# Reshaping a minibinder against a DUF7674 protein

The target is a DUF7674 family protein from Mucilaginibacter.

Target sequence: MDEENFISQLIGEFPEIKDDILDEDNLGLISLQIISFKVFTQKAIDAEDLKLVKRCFLFVDRVFDAVSPSTNNSLVISYLVKLVFKENCQAINLLSFKLSKVIVEYNQAFYVGSENNKLNRFIRNFDLDQS

Starting minibinder sequence: SLREKYIKEIERLVPVIKKRYGFSDEEAEELLSIFKEIYKTVKEANNGDDEAAFWHVLFYITLFFF

The two are predicted to dock like this:
């Protein structure tokens, strides 16, 4: 499944986010298009819309092994590991064993110990300046 | 090369961040420089692995800006 086919299937399943996915700023940047879907899923998680959350997770489960390696990495980094589940959130139980295992294995293997003081300073300065 | 591909992708992401946060040209240039430094540092720490470098940078881009 190439990236165009993946995006077409994503929009076909979730037409309500078509304009966000196809925003001119996101075109040709598959990770940003996937971020639009992540935001949509996160809103469903936060709203406790478990039916919608399950639809989102089933879509990802269906395509995960069929997409290109690059799209697969983007689904891990920009979607799966970026989802936030509050304490006692039932939505986390809707992840398949396969997707849950991907998240756990990523978190065990990913080296996040490279701290960058310049990036941290940049982030801090703009949080203050952009309020 | 793989480095050229990944650096070009990072360069395409910075204008989107600039627009989203209203950064000046100088601020966007600083941010790009920081991402390239992280890319280089992670690549060197991982035996020249461009994949490790790119996905590490992308992790922080998506964490802080999206």
């Amino acid at each position: 499944m190439d990236e165009e086919n993946f995006i077409s299937q994503l929009i076909g399943e979730f037409p309500e986010i078509k304009d966000d996915i196809l925003d001119e700023d996101n075109l040709g940047l598959i990770s940003l298009q996937i971020i639009s879907f992540k935001v949509f899923t996160q809103k469903a998680i936060d709203a406790e819309d478990l039916k919608l959350v399950k639809r989102c997770f089933l879509f990802v489960d269906r395509v995960f092994d069929a997409v290109s390696p690059s799209t697969n990495n983007s689904l891990v980094i920009s979607y799966l590991v970026k989802l936030v589940f509050k304490e006692n959130c039932q939505a986390i139980n809707l992840l398949s064993f396969k997707l849950s295992k991907v998240i756990v294995e990523y978190n065990q293997a990913f080296y996040v110990g490279s701290e960058n003081n310049k990036l941290n300073r940049f982030i801090r300065n703009f949080d203050l300046d952009q309020s | 090369s793989l480095r050229e591909k990944y650096i070009k992708e990072i360069e395409r992401l910075v204008p989107v961040i600039k627009k989203r946060y209203g950064f000046s040209d100088e601020e966007a240039e600083e941010l790009l420089s920081i991402f390239k430094e992280i890319y280089k540092t992670v690549k060197e720490a991982n035996n020249g692995d461009d994949e490790a470098a790119f996905w590490h940078v992308l992790f922080y881009i998506t964490l802080f800006f999206f």

All structures and outcomes here are computed predictions, plausible but untested by experiment.

## Step 1: E37->R

In binder helix 2, E37 lies against target K118 and forms a salt bridge with it. What happens if we reverse its charge?

Result: Predicted affinity falls sharply, and the starting design stays. No reliable pose emerges, but arginine probably replaces attraction to the lysine with repulsion.

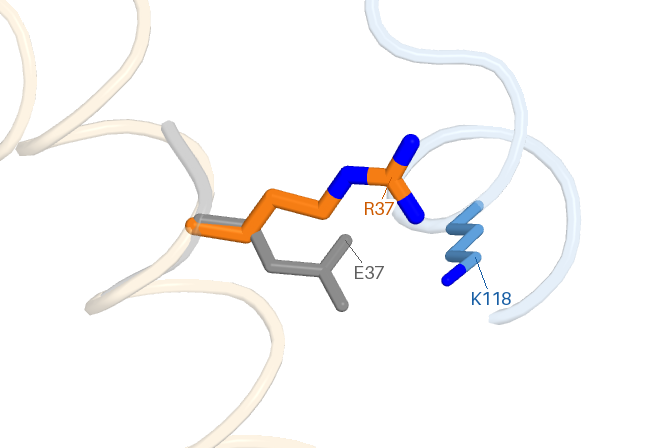
E37->R near target K118, overlaid on the earlier design's pose, with the old side chain gray, the new orange and the target blue. Throughout, dashed lines are the polar contacts of just the one model drawn; the text counts only contacts that most of the models share.

## Step 2: T62->I

T62, in binder helix 3, touches target I35 and hydrogen-bonds to K82. How does isoleucine, also branched but lacking the hydroxyl, compare?

Result: Predicted affinity rises, and the change is carried forward. I62 packs against target I77 and K82, with a backbone hydrogen bond to K82. Elsewhere, binder Y60 gains a hydrogen bond to the backbone of target S114. A nonpolar side chain seems to suit this partly greasy patch.

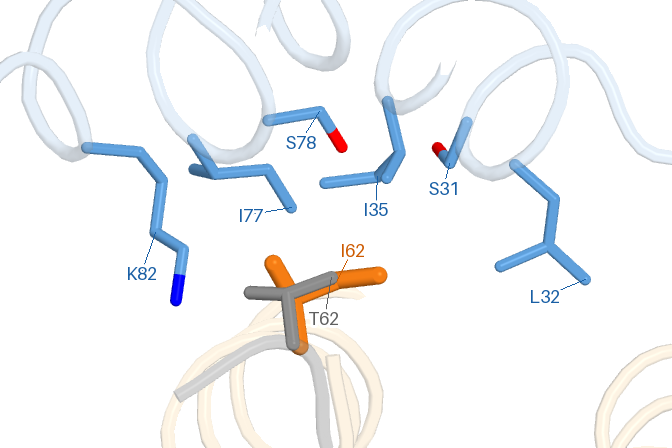
T62->I among target I35, I77, S78 and K82.

## Step 3: L13->H

In binder helix 1, L13 rests on target L29 and L32. What does a more polar histidine do beside these leucines?

Result: It is expected to enhance affinity greatly, and it joins the best design so far. H13 touches the same leucines, so the contacts do not explain the gain.

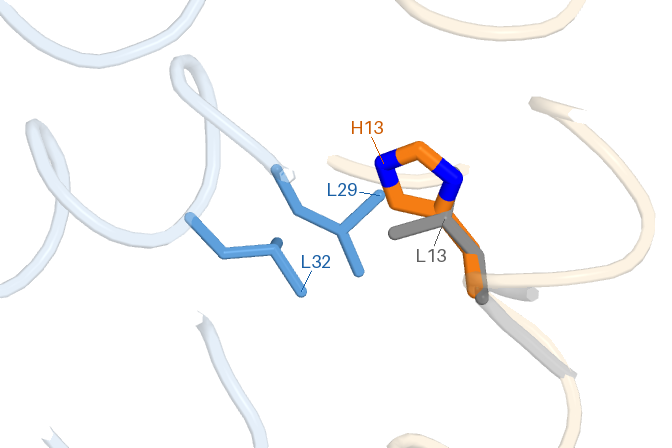
L13->H beside target L29 and L32.

## Step 4: W55->F

W55, in binder helix 3, covers target S70, N73 and I77. How does a smaller aromatic ring fare?

Result: The variant is inferior by the score, so tryptophan stays. F55 keeps target S70 and N73 but loses I77, and binder I62 loses its backbone hydrogen bond to target K82. Phenylalanine may be too small to span the patch.

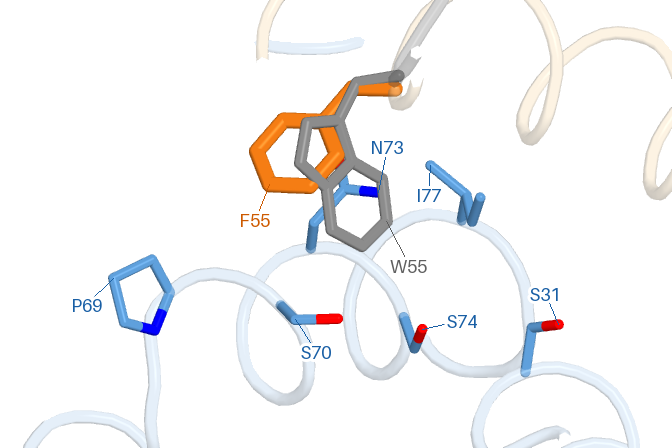
W55->F near target S70, N73 and I77.

## Step 5: L63->H

L63, also in binder helix 3, only grazes target K82. Does a histidine here make any difference?

Result: The change is predicted to be helpful and is kept. H63 still just brushes K82, but binder E37 gains a hydrogen bond to target N116, and binder I62 and F64 reach target S31 and S114, respectively. The benefit may therefore be indirect.

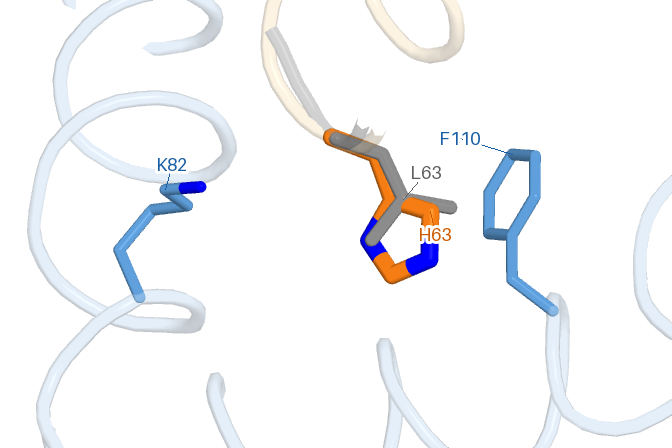
L63->H near target K82 and F110.

## Step 6: W55->F

Binder W55 still lies across target S70, N73 and I77. With H63 now in the binder, does phenylalanine behave differently?

Result: Predicted affinity falls again, and the change is dropped. F55 once more misses target I77, supporting the idea that ring size matters.

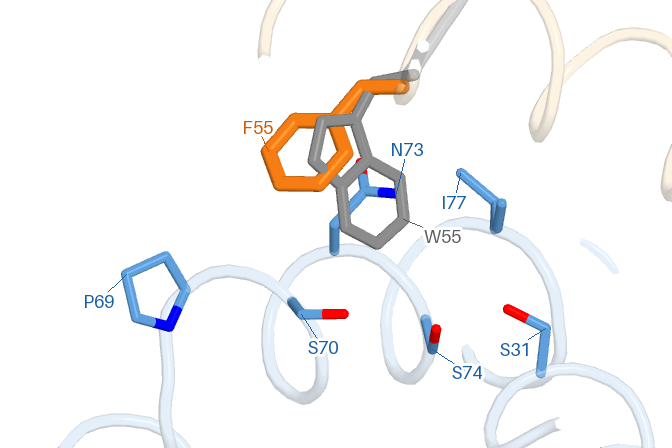
W55->F beside target S70, N73 and I77.

## Step 7: L31->I

L31, in binder helix 2, leans on target F122. What if we move the side chain's branch point?

Result: The swap is predicted to be harmless, but brings no gain and is not kept. I31 also meets F122, which apparently accepts either shape.

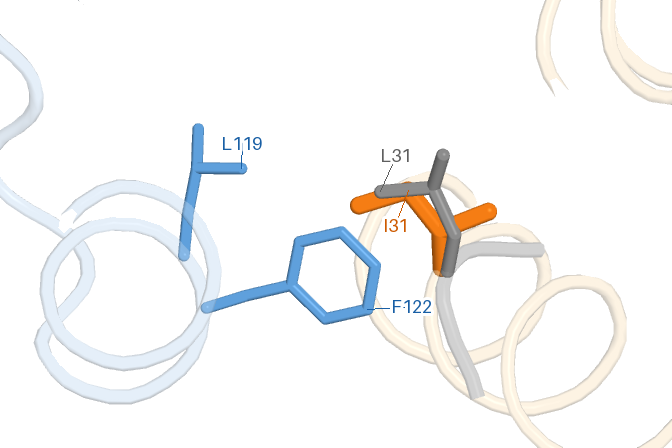
L31->I beside target L119 and F122.

## Step 8: F66->Y

The binder's terminal residue, F66, sits against target L32 and I35. What does adding a hydroxyl do?

Result: It is expected to reduce affinity, so F66 remains. Tyrosine keeps the same partners, while binder I62 loses target S31. The hydroxyl may be poorly accommodated among nonpolar neighbours.

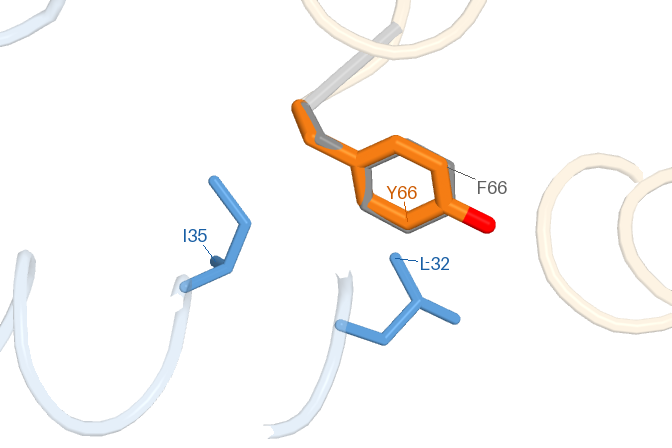
F66->Y beside target L32 and I35.

## Step 9: W55->T

Return to binder W55, over target S70, N73 and I77. How does a small, polar threonine fare on this partly polar surface?

Result: Predicted affinity falls steeply, and the change is discarded. T55 hydrogen-bonds to target N73 and touches Y106, but gives up S70 and I77. The new contacts seem unable to replace the broad ring.

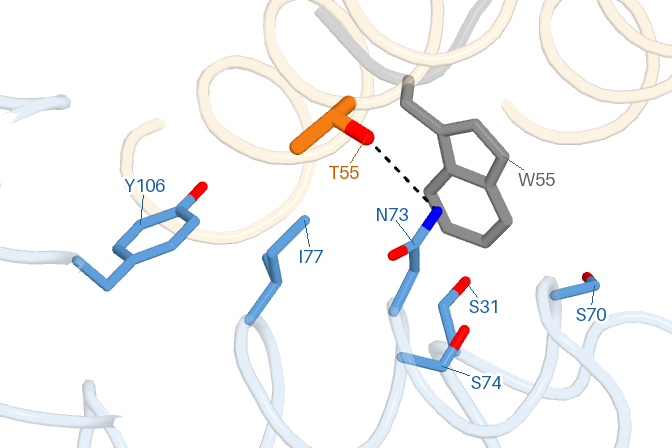
W55->T among target S70, N73, I77 and Y106.

## Step 10: E9->Y

E9, in binder helix 1, makes only glancing contact with target L29. What follows if it becomes a bulky tyrosine?

Result: Predicted affinity is about level, and E9 stays. Y9 settles against target L29 and hydrogen-bonds to the backbone of I30. Added contacts alone need not improve a design.

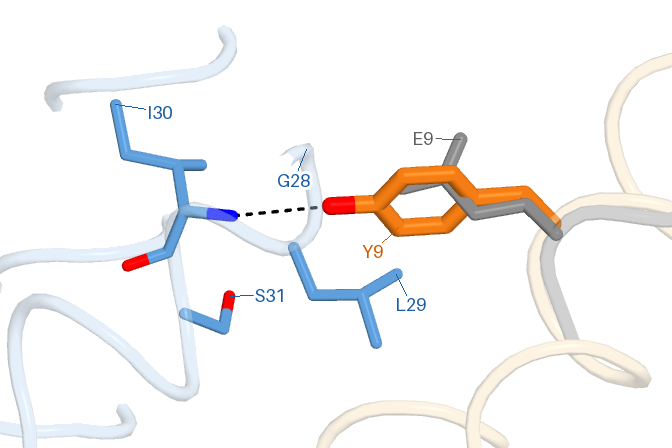
E9->Y near target L29 and I30.

## Step 11: W55->N

Binder W55 meets target S70, N73 and I77 with a flat ring system. What about asparagine, whose amide can both donate and accept hydrogen bonds?

Result: This is predicted to destabilize the complex severely and is set aside. N55 only skims target N73 and I77. Binder E51 gains a hydrogen bond to N73, but the lost packing probably outweighs it.

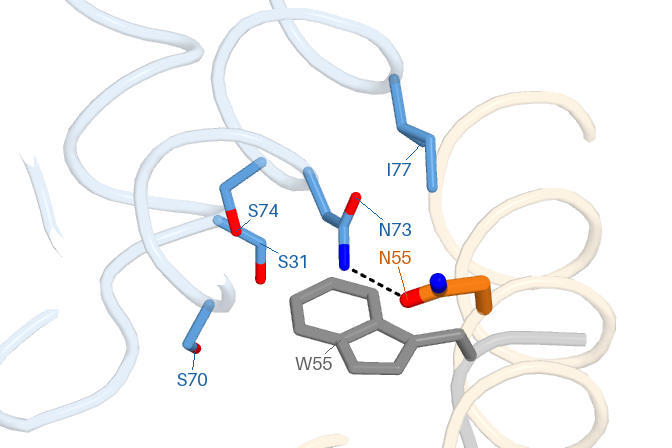
W55->N near target S70, N73 and I77.

## Step 12: L58->F

L58, in binder helix 3, contacts target I77. How does a larger hydrophobic residue do here?

Result: By the score it is far inferior, and leucine stays. F58 keeps I77 and adds target S31, but binder F59 loses I77, binder I62 loses S31, and binder E37 loses its bond to target N116. The ring may crowd its neighbours out of position.

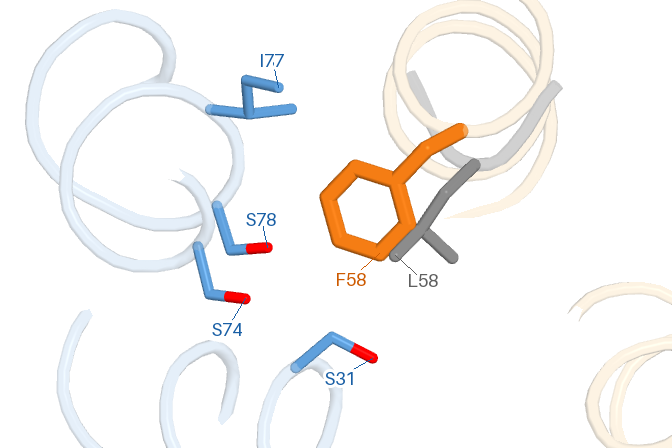
L58->F near target S31 and I77.

## Step 13: W55->Q

Glutamine reaches farther than asparagine. Can it stand in for binder W55 against target S70, N73 and I77?

Result: It is expected to reduce affinity greatly, so W55 remains. Q55 touches and hydrogen-bonds to target N73 but leaves S70 and I77. These polar replacements all fare worse than phenylalanine, suggesting that aromatic surface is what counts.

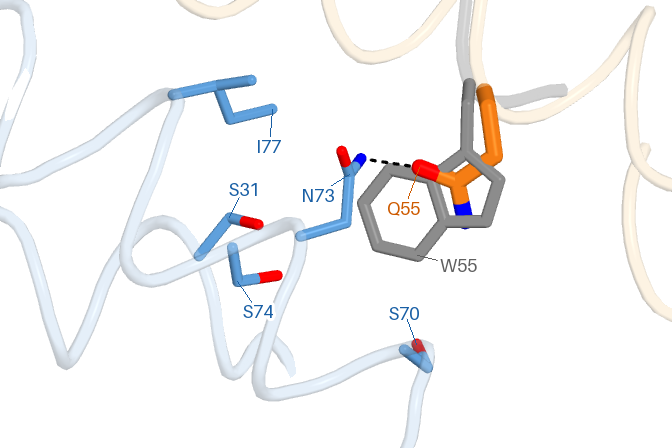
W55->Q near target S70, N73 and I77.

## Step 14: Y21->F

Y21, in binder helix 1, lightly touches target Q130. Does removing its hydroxyl matter?

Result: Predicted affinity hardly moves, and Y21 is retained. F21 rests on target F126 instead, apparently an even trade.

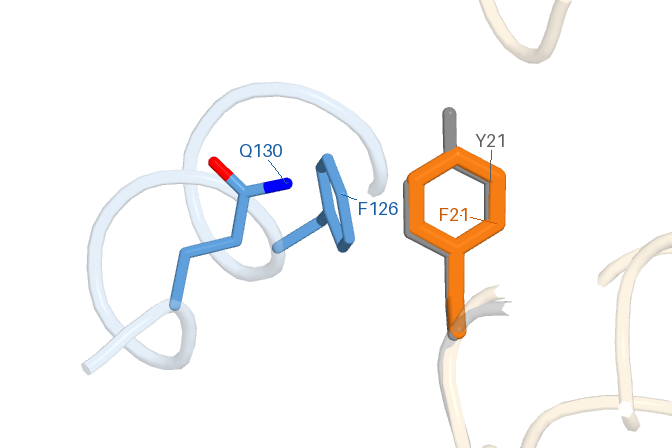
Y21->F near target F126 and Q130.

## Step 15: L58->D

Binder L58 lies against target I77, with target serines nearby. What happens with a short, charged aspartate?

Result: The change is predicted to be very harmful and is dropped. D58 hydrogen-bonds to target S31 and still touches I77, but binder W55 loses I77. Stripping water from a charge beside isoleucine probably costs more than the bond repays.

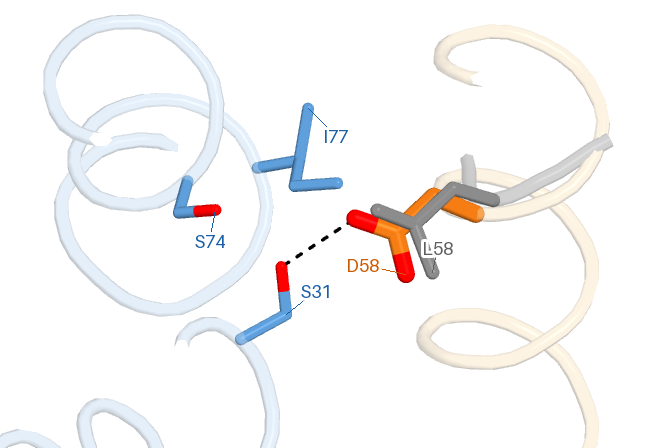
L58->D near target S31, S74 and I77.

## Step 16: Y39->F

Y39, in binder helix 2, has no lasting contact with the target. What comes of making it phenylalanine?

Result: The designs are about equal by the score, so Y39 stays. F39 also finds no consistent partner, which likely explains the tie.

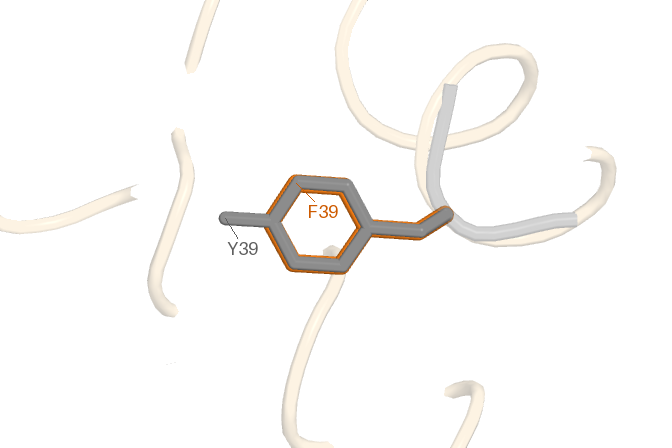
Y39->F, with no target residue near enough to draw.

## Step 17: R12->A

In binder helix 1, R12 hydrogen-bonds to the backbone of target L27 and lies along L29. What if we trim it to alanine?

Result: The trim is predicted to be harmless, though it is not adopted. A12 loses the bond and scarcely reaches L29, so the arginine's contacts probably contribute little overall.

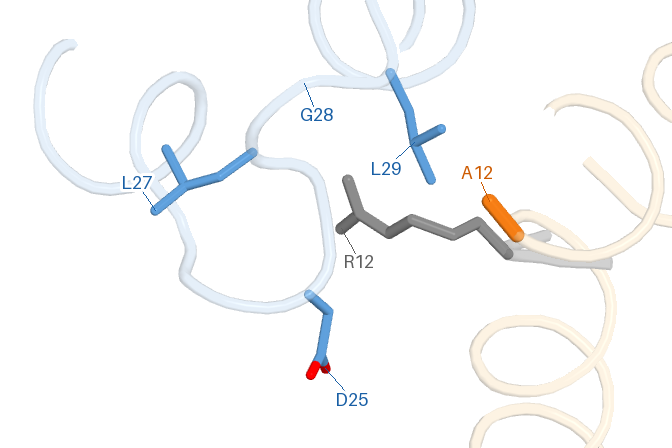
R12->A near target L27, G28 and L29.

## Step 18: F65->Y

F65, in binder helix 3, sits among target L119, F122 and I123. How does a hydroxyl on this ring play out?

Result: Predicted affinity falls a long way, and F65 stays. The pose shifts, Y65 has no stable target contact, and binder F23 and E30 come away from target F122. The nonpolar cluster probably cannot satisfy a buried hydroxyl.

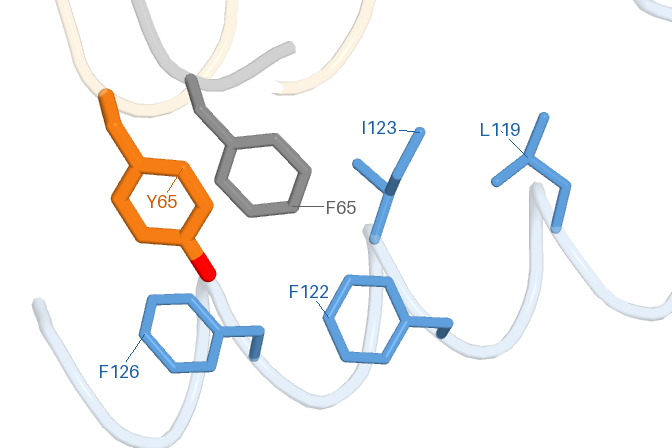
F65->Y near target L119, F122 and I123.

## What this target wants from a binder

The best design overall carries L13->H + T62->I + L63->H. It is far superior to the start by the score, and its interface is confidently predicted.

Final sequence: SLREKYIKEIERHVPVIKKRYGFSDEEAEELLSIFKEIYKTVKEANNGDDEAAFWHVLFYIIHFFF

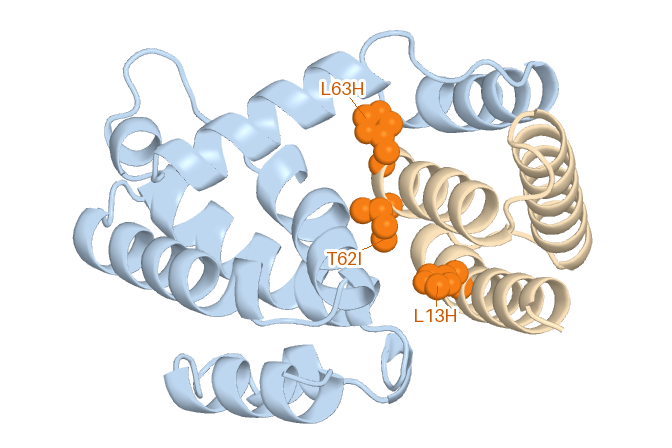
The final complex, with the target pale blue, the binder pale orange and the side chains of L13->H + T62->I + L63->H as orange spheres.

The predictions favor a closely fitted hydrophobic face along binder helix 3 and its tip. That means a broad tryptophan at 55 over target S70, N73 and I77, leucine at 58 and isoleucine at 62 against target I77, and phenylalanines at 65 and 66 on the target's nonpolar patches around F122 and L32. They also favor glutamate at binder position 37, opposite target K118, and histidine at binder positions 13 and 63, although direct contacts explain neither histidine. Binder positions 9, 12, 21, 31 and 39 tolerate the one change tried at each.

On the binder, the predictions argue against arginine at 37, smaller residues at 55, extra bulk or negative charge at 58, and hydroxyls on the rings at 65 and 66. Around target I77, they favor keeping well-fitted nonpolar packing over trading it for a hydrogen bond.